# Nanobody swaps against a Bacteroidota nuclear pore complex subunit

Target, a protein annotated as a nuclear pore complex subunit, or possibly one domain of it: MKELKIESTPRTPFLHFDPNTGRLEMKGRSTPDNALGFFKKLFEWLAEYKLYPNKETALHIQLEYFNTSSSKCLFDIFKTLIELNGEKSKVSVVWYYNGEDDDMKETGDDYKSMINLPFTMVNTAEE

Starting nanobody (VHH): QVQLQESGGGLVQAGGSLRLSCAASGNSFYLYFMGWYRQAPGKEREFVAAIDLRGRTDYADSVKGRFTISRDNAKNTVYLQMNSLKPEDTAVYYCASGGGDYWGQGTQVTVSS

Structure prediction before any mutation:
């Protein structure tokens, strides 16, 4: 299957989902007017990927900000990854946050505590 | 597993107010994103309001400015404050978790003219 690659805009994040490496990357800001419309491509891609996934799948997520409708889509992405995790694919999450951004850190900490997947928090701020 | 129990429905005159409650328990992941949906007779269930664990909210256009969703995380309870009620708000109101993965039994709201 083909990779999903979408360049960022001021209101939508960069997406790069590579089926051959299992690296799924989301980066930037997510404040789309139509979050369901934007994320539809991502969920369609994931539905196909789940049929023949890479043996290892890692979500790398680095959001500077997201609106409430994107929050719902993010929840659904995590639900999909939990369902994918198993014998066909070992799934993990890497959550990047700026150490000065309490909202992103707290959101990442929340998901880390609730999701039964390897979940790594990475502070992007310089020491 | 998640269990959801709505309460607070009833009969109210147009222009009145009601406050719905949803007591939730179970798997904390599915309690991260909670919401209210409603279903009028002969219609499909429709979105009303949602709230995540951090208090970020979203509303259907038809209820913006009249309804307020809130939550008390210590009690695992989600609320829907419904003000300025209209006859078209008459429906069974359902609490949902995970955006529709788990549902309560529903509570009837009837708005009389």

The site was mostly helical. Target Phe75, Phe78, Ile82, Tyr111, Met114 and Ile115 formed a hydrophobic patch, flanked by basic Lys72 and Lys79, acidic Glu106 and Asp110, and polar Thr68 and Ser71. The binder's CDR1 covered the patch, CDR2 met the polar and acidic residues, and Asp101 in CDR3 formed a salt bridge with target Lys79.

Every structure and binding effect described here was computed, not measured. Numbering is sequential along each chain and follows no antibody scheme. Each trial modified the incumbent, the best design up to that point.

## Trial 1: R56K and T57K

In the R56K/T57K variant, the predicted interaction with the target was greatly weakened. In CDR2, Arg56 had lain against target Phe66 and Thr68 and hydrogen-bonded to Thr107, while Thr57 made a backbone hydrogen bond to Thr68. The variant had no reliable binding pose, so neither lysine could be singled out. The start remained the incumbent.

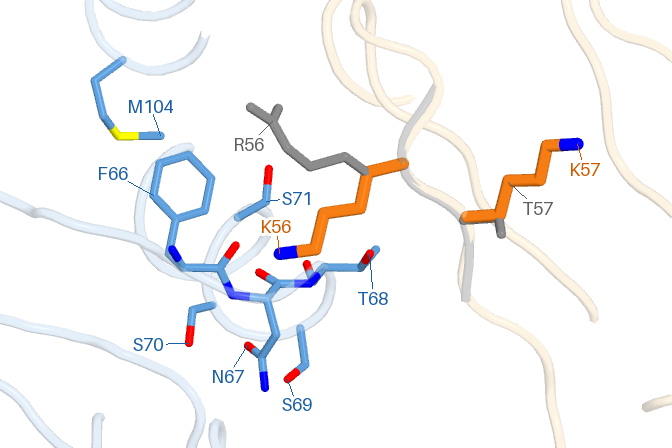
R56K and T57K overlaid on the earlier pose near target Phe66 and Thr68, with old side chains gray, new ones orange and target residues blue. These views use one predicted model apiece and draw its polar contacts as dashes; the text counts only contacts that most of the models share.

## Trial 2: S28M and G98D

With S28M and G98D, binding was expected to fall far below the incumbent's. Ser28 in CDR1 had only grazed target Met114, and Gly98 in CDR3 had brushed Phe75, Asp76 and Lys79. The variant could not be placed with confidence. An aspartate close to target Asp76 may have been repelled, though the methionine could also have contributed.

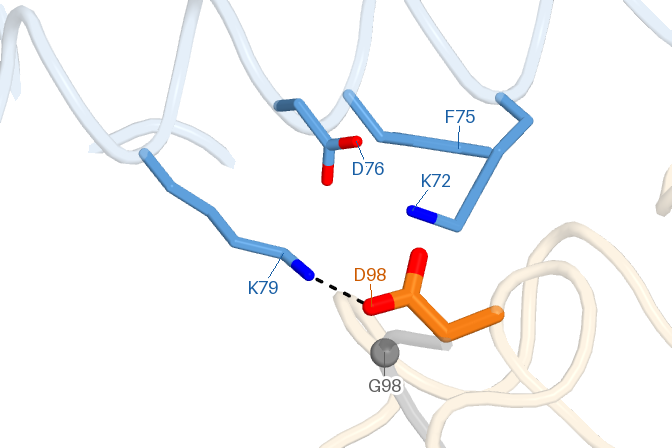
G98D beside target Phe75, Asp76 and Lys79.

## Trial 3: F29Y and G98M

Against the incumbent, the F29Y/G98M variant lost heavily on predicted affinity. Binder Phe29 had nestled among target Phe75, Phe78, Lys79, Ile82, Tyr111 and Ile115, and no dependable pose survived the swaps. Burying a tyrosine hydroxyl in that greasy pocket might be costly, as might crowding a methionine into the space at Gly98.

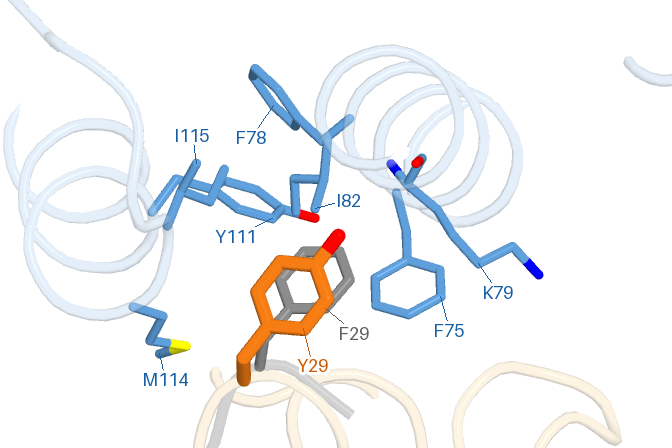
F29Y overlaid on the earlier pose among target Phe75, Phe78, Ile82 and Tyr111.

## Trial 4: F33W and D52H

According to the structural model, F33W with D52H sharply decreased binding. Phe33 in CDR1 had rested on target Ser71, Lys72 and Phe75, and Asp52 in CDR2 had hydrogen-bonded to Ser71. Both swaps added bulk near the same serine, which may have crowded it, but the pose was too uncertain to show this.

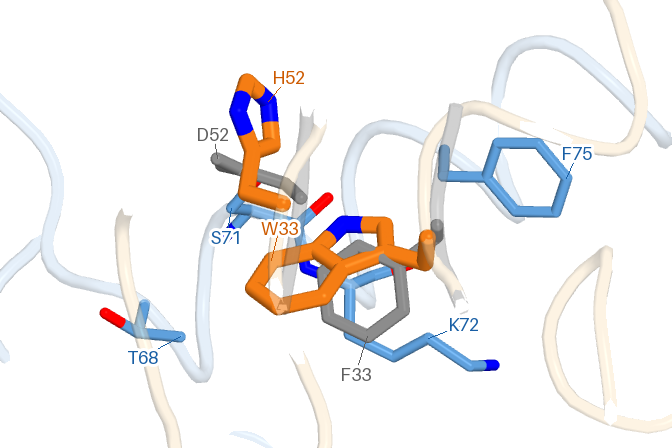
F33W and D52H overlaid on the earlier pose near target Ser71, Lys72 and Phe75.

## Trial 5: F29V

When F29V was introduced into the incumbent, predicted binding declined steeply. This swap alone left the nanobody without a credible pose. Valine is hydrophobic but much shorter than phenylalanine, and it probably could not fill the pocket running from target Phe75 to Ile115.

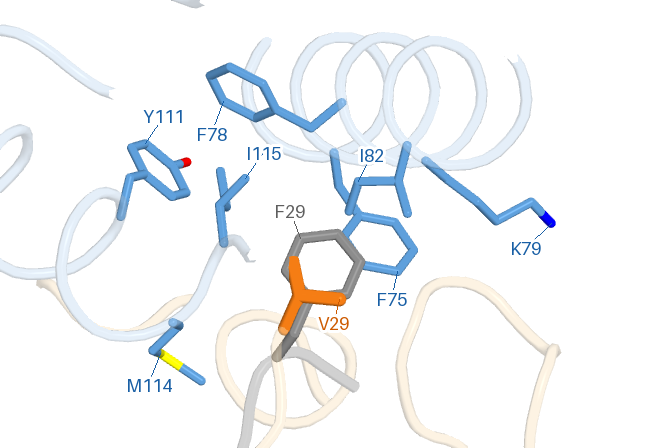
F29V among target Phe75, Phe78, Ile82, Tyr111 and Ile115.

## Trial 6: G98D and G99L

Introduced together, G98D and G99L gave a severely compromised predicted affinity. Both CDR3 glycines had made only glancing contact, Gly99 with target Lys72, and the variant's placement was unresolved. G98D was shared with trial 2, which cast suspicion on an acid near target Asp76 without isolating it.

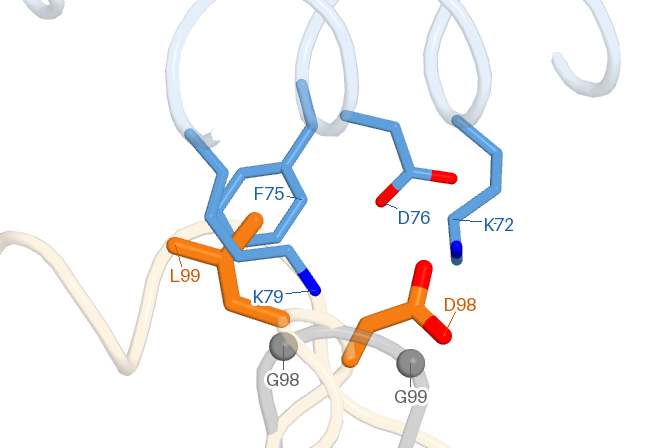
G98D and G99L overlaid on the earlier pose beside target Lys72, Phe75, Asp76 and Lys79.

## Trial 7: R54N

In the R54N variant, the modelled interaction was much weaker. Arg54 in CDR2 had leaned on target Glu106 and formed salt bridges with both Glu106 and Asp110. Asparagine is polar but short and neutral, so it could not reproduce those bridges, a likely reason that no trustworthy pose emerged.

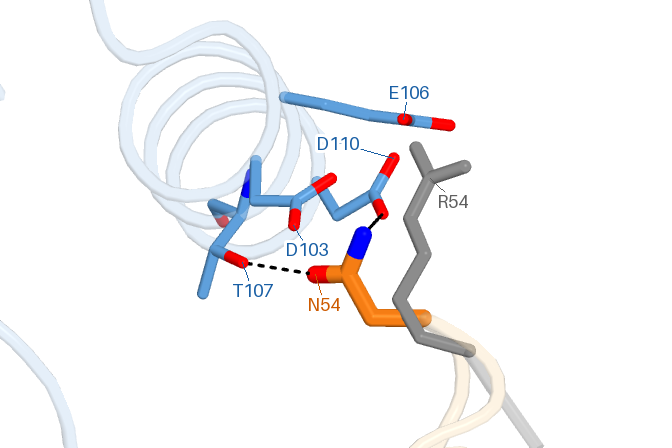
R54N facing target Asp103, Glu106, Thr107 and Asp110.

## Trial 8: R54F

With R54F, binding was expected to drop far below the incumbent's. Phenylalanine offered bulk but no charge to pair with target Glu106 and Asp110, and the pose was again uncertain. Together with R54N, this suggested that the acidic patch called for a positive charge, which neither polarity nor size could replace.

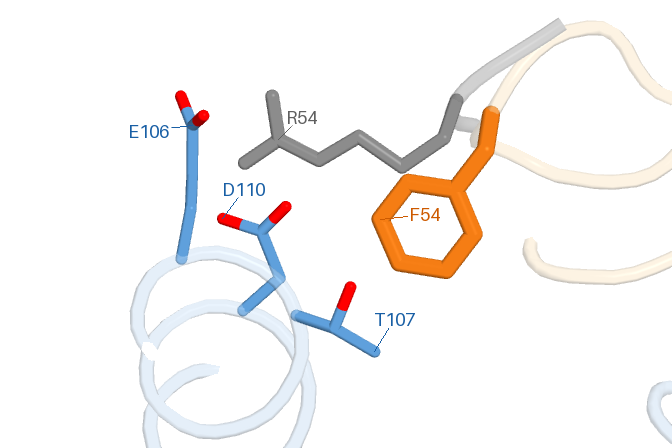
R54F facing target Glu106, Thr107 and Asp110.

## Trial 9: Y30Q and T57S

Against the incumbent, the Y30Q/T57S variant lost on predicted affinity. In CDR1, Tyr30 had skimmed target Phe75 and Lys79, whereas Gln30 made no lasting contact. Ser57 only grazed target Thr68, without Thr57's backbone hydrogen bond.

Binder Gly98 gained a backbone hydrogen bond to target Lys79, but Phe29 lost its packing on target Phe78, Arg56 on Thr68, and Asp101 on Lys79. The pair seemed to loosen all three loops, and the start stayed the incumbent.

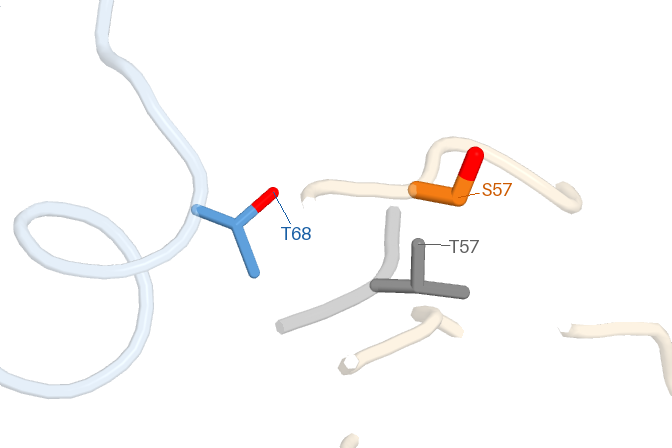
T57S beside target Thr68.

## Trial 10: G99L

According to the structural model, G99L increased binding. Where glycine had only brushed target Lys72, Leu99 packed against both Lys72 and Phe75. Leucine plausibly suited the combination of an aromatic ring and a lysine's hydrocarbon stem.

Elsewhere, binder Tyr30 settled on target Lys79, Leu53 reached Met114, and Asp58 formed a salt bridge with Lys72. The binder gave up Asp52's hydrogen bond to target Ser71, along with the packing of Tyr32 on Asp110 and Arg56 on Phe66. This variant became the incumbent, and it pointed to G98D as the liability in trial 6.

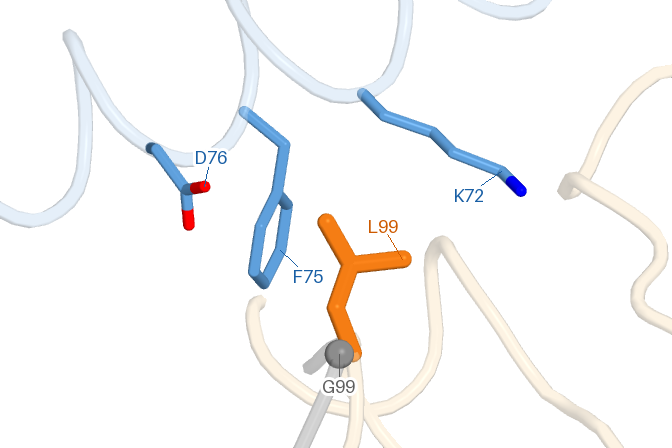
G99L beside target Lys72, Phe75 and Asp76.

## Trial 11: L53M and L99M

When L53M and L99M were introduced, predicted binding declined markedly. Leu53 in CDR2 had touched target Asp110 and Met114, but Met53 kept only Met114. Met99 retained the contacts with target Lys72 and Phase75's ring. So small a change in contacts hardly explained the size of the drop, although flexible methionines may pay more to be held still than branched side chains do.

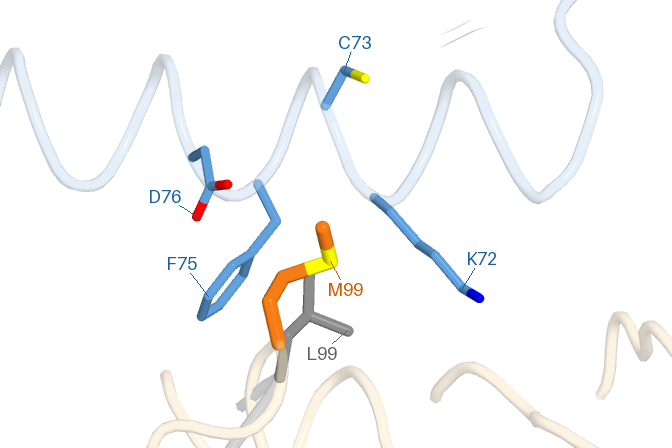
L99M beside target Lys72, Phe75 and Asp76.

## Trial 12: D52G and D58S

Introduced into the binder, D52G and D58S badly compromised the predicted affinity. In CDR2, Asp52 was by then only just touching target Ser71, while Asp58 rested on Thr68 and paired with Lys72. No firm pose remained. Serine could not keep that salt bridge, and glycine may also have made the loop floppier.

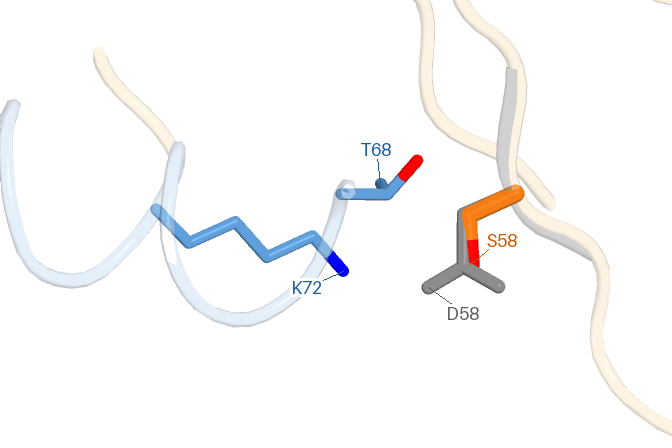
D58S overlaid on the earlier pose near target Thr68 and Lys72.

## Trial 13: F33W and L53I

In the F33W/L53I variant, the predicted interaction was strengthened. Trp33 covered target Ser71, Lys72 and Phe75 as phenylalanine had, and Ile53 kept leucine's contacts with Asp110 and Met114. Binder Asp58 additionally packed against target Lys72.

The larger indole or the reshaped side chain at 53 may have fitted more snugly, but the contacts could not separate them. Tryptophan was evidently acceptable here, unlike in trial 4, where it accompanied His52 and lacked Leu99. Both swaps joined G99L in the incumbent.

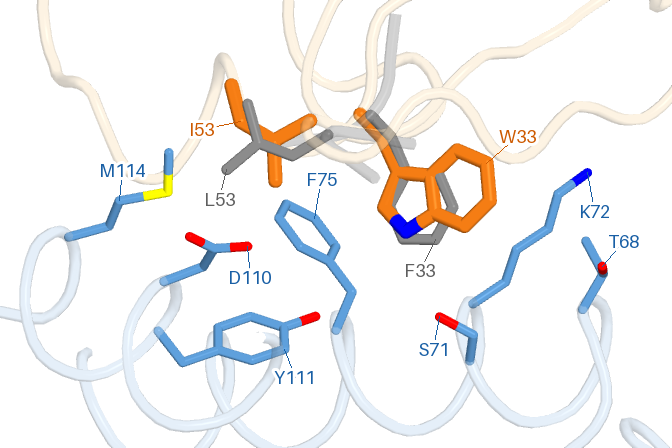
F33W and L53I near target Ser71, Lys72, Phe75, Asp110 and Met114.

## Trial 14: F29E and W33D

With F29E and W33D, binding was expected to sink well below the incumbent's. The swaps replaced two CDR1 rings, both lying on target Phe75, with carboxylates, and the model found no convincing pose. Losing the packing and pressing charges against a largely nonpolar surface probably both hurt.

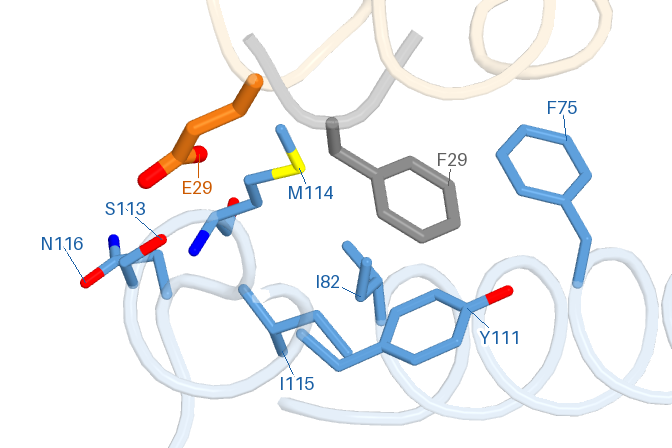
F29E overlaid on the earlier pose near target Phe75, Ile82, Tyr111 and Ile115.

## Trial 15: D58Y

Against the incumbent, the D58Y variant lost by a wide margin on predicted affinity. Tyr58 packed on target Thr68 and Lys72, and binder Arg54 gained a hydrogen bond to the backbone of target Glu106, but the salt bridge to Lys72 was gone. This single swap suggested that charge mattered more than added contact at position 58.

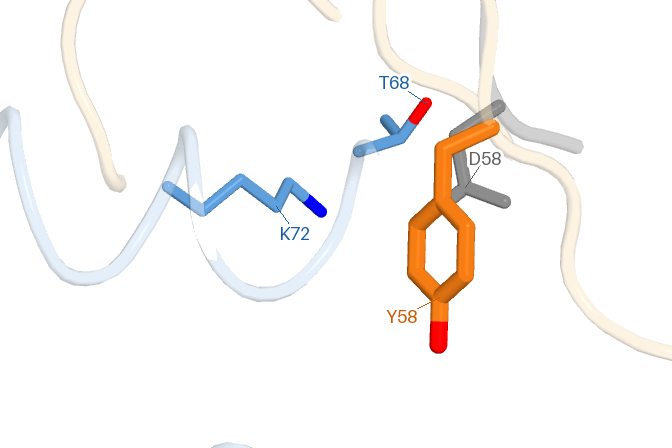
D58Y beside target Thr68 and Lys72.

## Trial 16: F29V and L99D

According to the structural model, F29V with L99D greatly decreased binding. The swaps shrank the pocket-filling Phe29 and put a charge where Leu99 had lain on target Lys72 and Phe75, leaving the pose in doubt. F29V had already been damaging by itself, so the separate effect of Asp99 could not be judged.

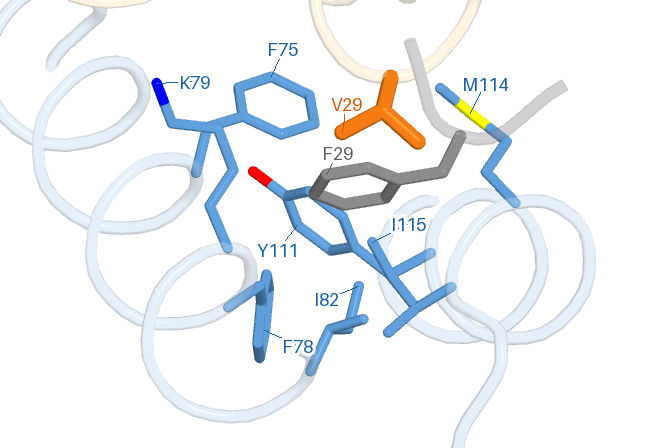
F29V among target Phe75, Phe78, Ile82 and Tyr111.

## Trial 17: Y30D and D58Q

When Y30D and D58Q were introduced, predicted binding fell sharply. Asp30 formed a salt bridge with target Lys79, on which tyrosine had packed. Gln58 hydrogen-bonded to target Thr68 and no longer paired with Lys72.

The pose shifted. Binder Tyr32 gained packing and a hydrogen bond at target Asp110, and Trp33 hydrogen-bonded to Ser71, but Trp33 lost its packing on Ser71 and Lys72, and Phe29 came away from Tyr111. The new polar contacts apparently did not repay the lost aromatic packing and Lys72 bridge.

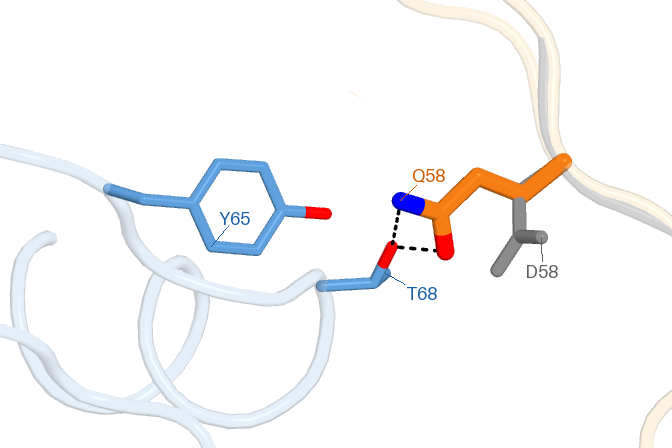
D58Q near target Tyr65 and Thr68, with the old binder overlaid on the new pose.

## Trial 18: I53V and R56D

Introduced into the binder, I53V and R56D gave an improved predicted affinity. Val53 stayed on target Asp110 but no longer reached Met114. Arg56 had been only grazing target Phe66 and Thr107, whereas Asp56 packed on Thr68 and hydrogen-bonded to it.

Binder Ser28 and Phe29 each gained a hydrogen bond to the backbone of target Met114, Phe29 through its own backbone, and Arg54 packed on Thr107. The smaller side chains may have let the loops seat more closely, though neither swap was tested alone. Both were kept.

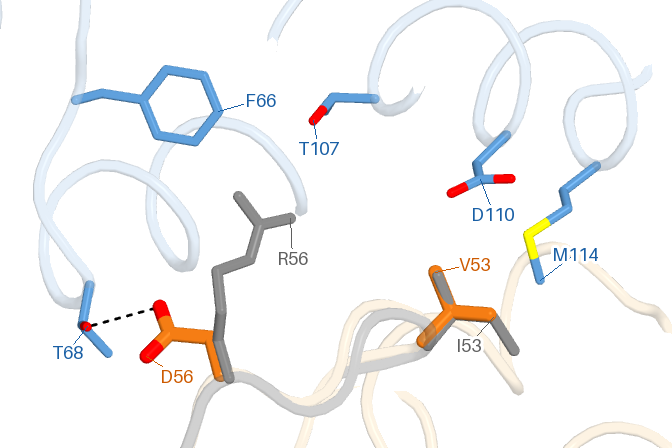
I53V and R56D near target Phe66, Thr68, Thr107, Asp110 and Met114.

## The final design

The best design came from trial 18 and differed from the start by F33W, L53V, R56D and G99L. It had a confidently modelled interface and was predicted to bind far better than the start.

Final sequence: QVQLQESGGGLVQAGGSLRLSCAASGNSFYLYWMGWYRQAPGKEREFVAAIDVRGDTDYADSVKGRFTISRDNAKNTVYLQMNSLKPEDTAVYYCASGLGDYWGQGTQVTVSS

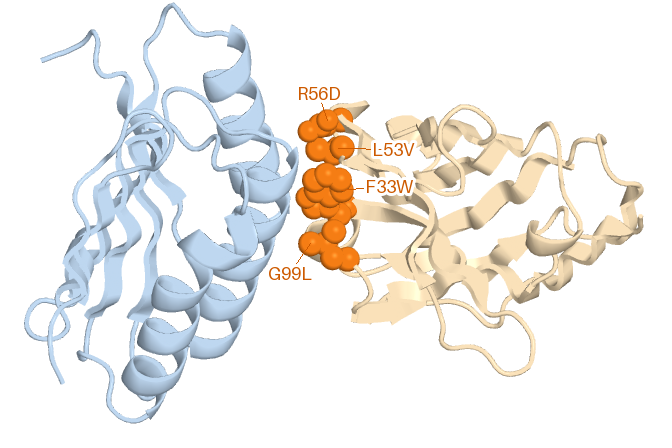
The whole final complex, with the target pale blue, the binder pale orange and side chains that differ from the start as orange spheres.

## What the target wants from a binder

The predictions favored a hydrophobic core anchored by phenylalanine at binder position 29, in the pocket formed by target Phe75, Phe78, Ile82, Tyr111 and Ile115. Around it, Tyr32, an aromatic at 33 and leucine at 99 covered target Phe75, while Tyr30 lay on Lys79. A branched aliphatic residue suited position 53, though the evidence there came from paired swaps.

At the rim, they favored complementary charges: Arg54 against target Asp103, Glu106 and Asp110, and Asp58 against Lys72. Asp101 paired with target Lys79 but was never varied. Aspartate at 56 supplied a hydrogen bond to target Thr68.

The clearest things to avoid, according to the predictions, were shrinking Phe29 and removing the charge at 54 or 58. Aspartate at 98 also looked harmful, and glycine remained the safest choice there. Extra contacts did not help when they came at the expense of the aromatic core or these salt bridges.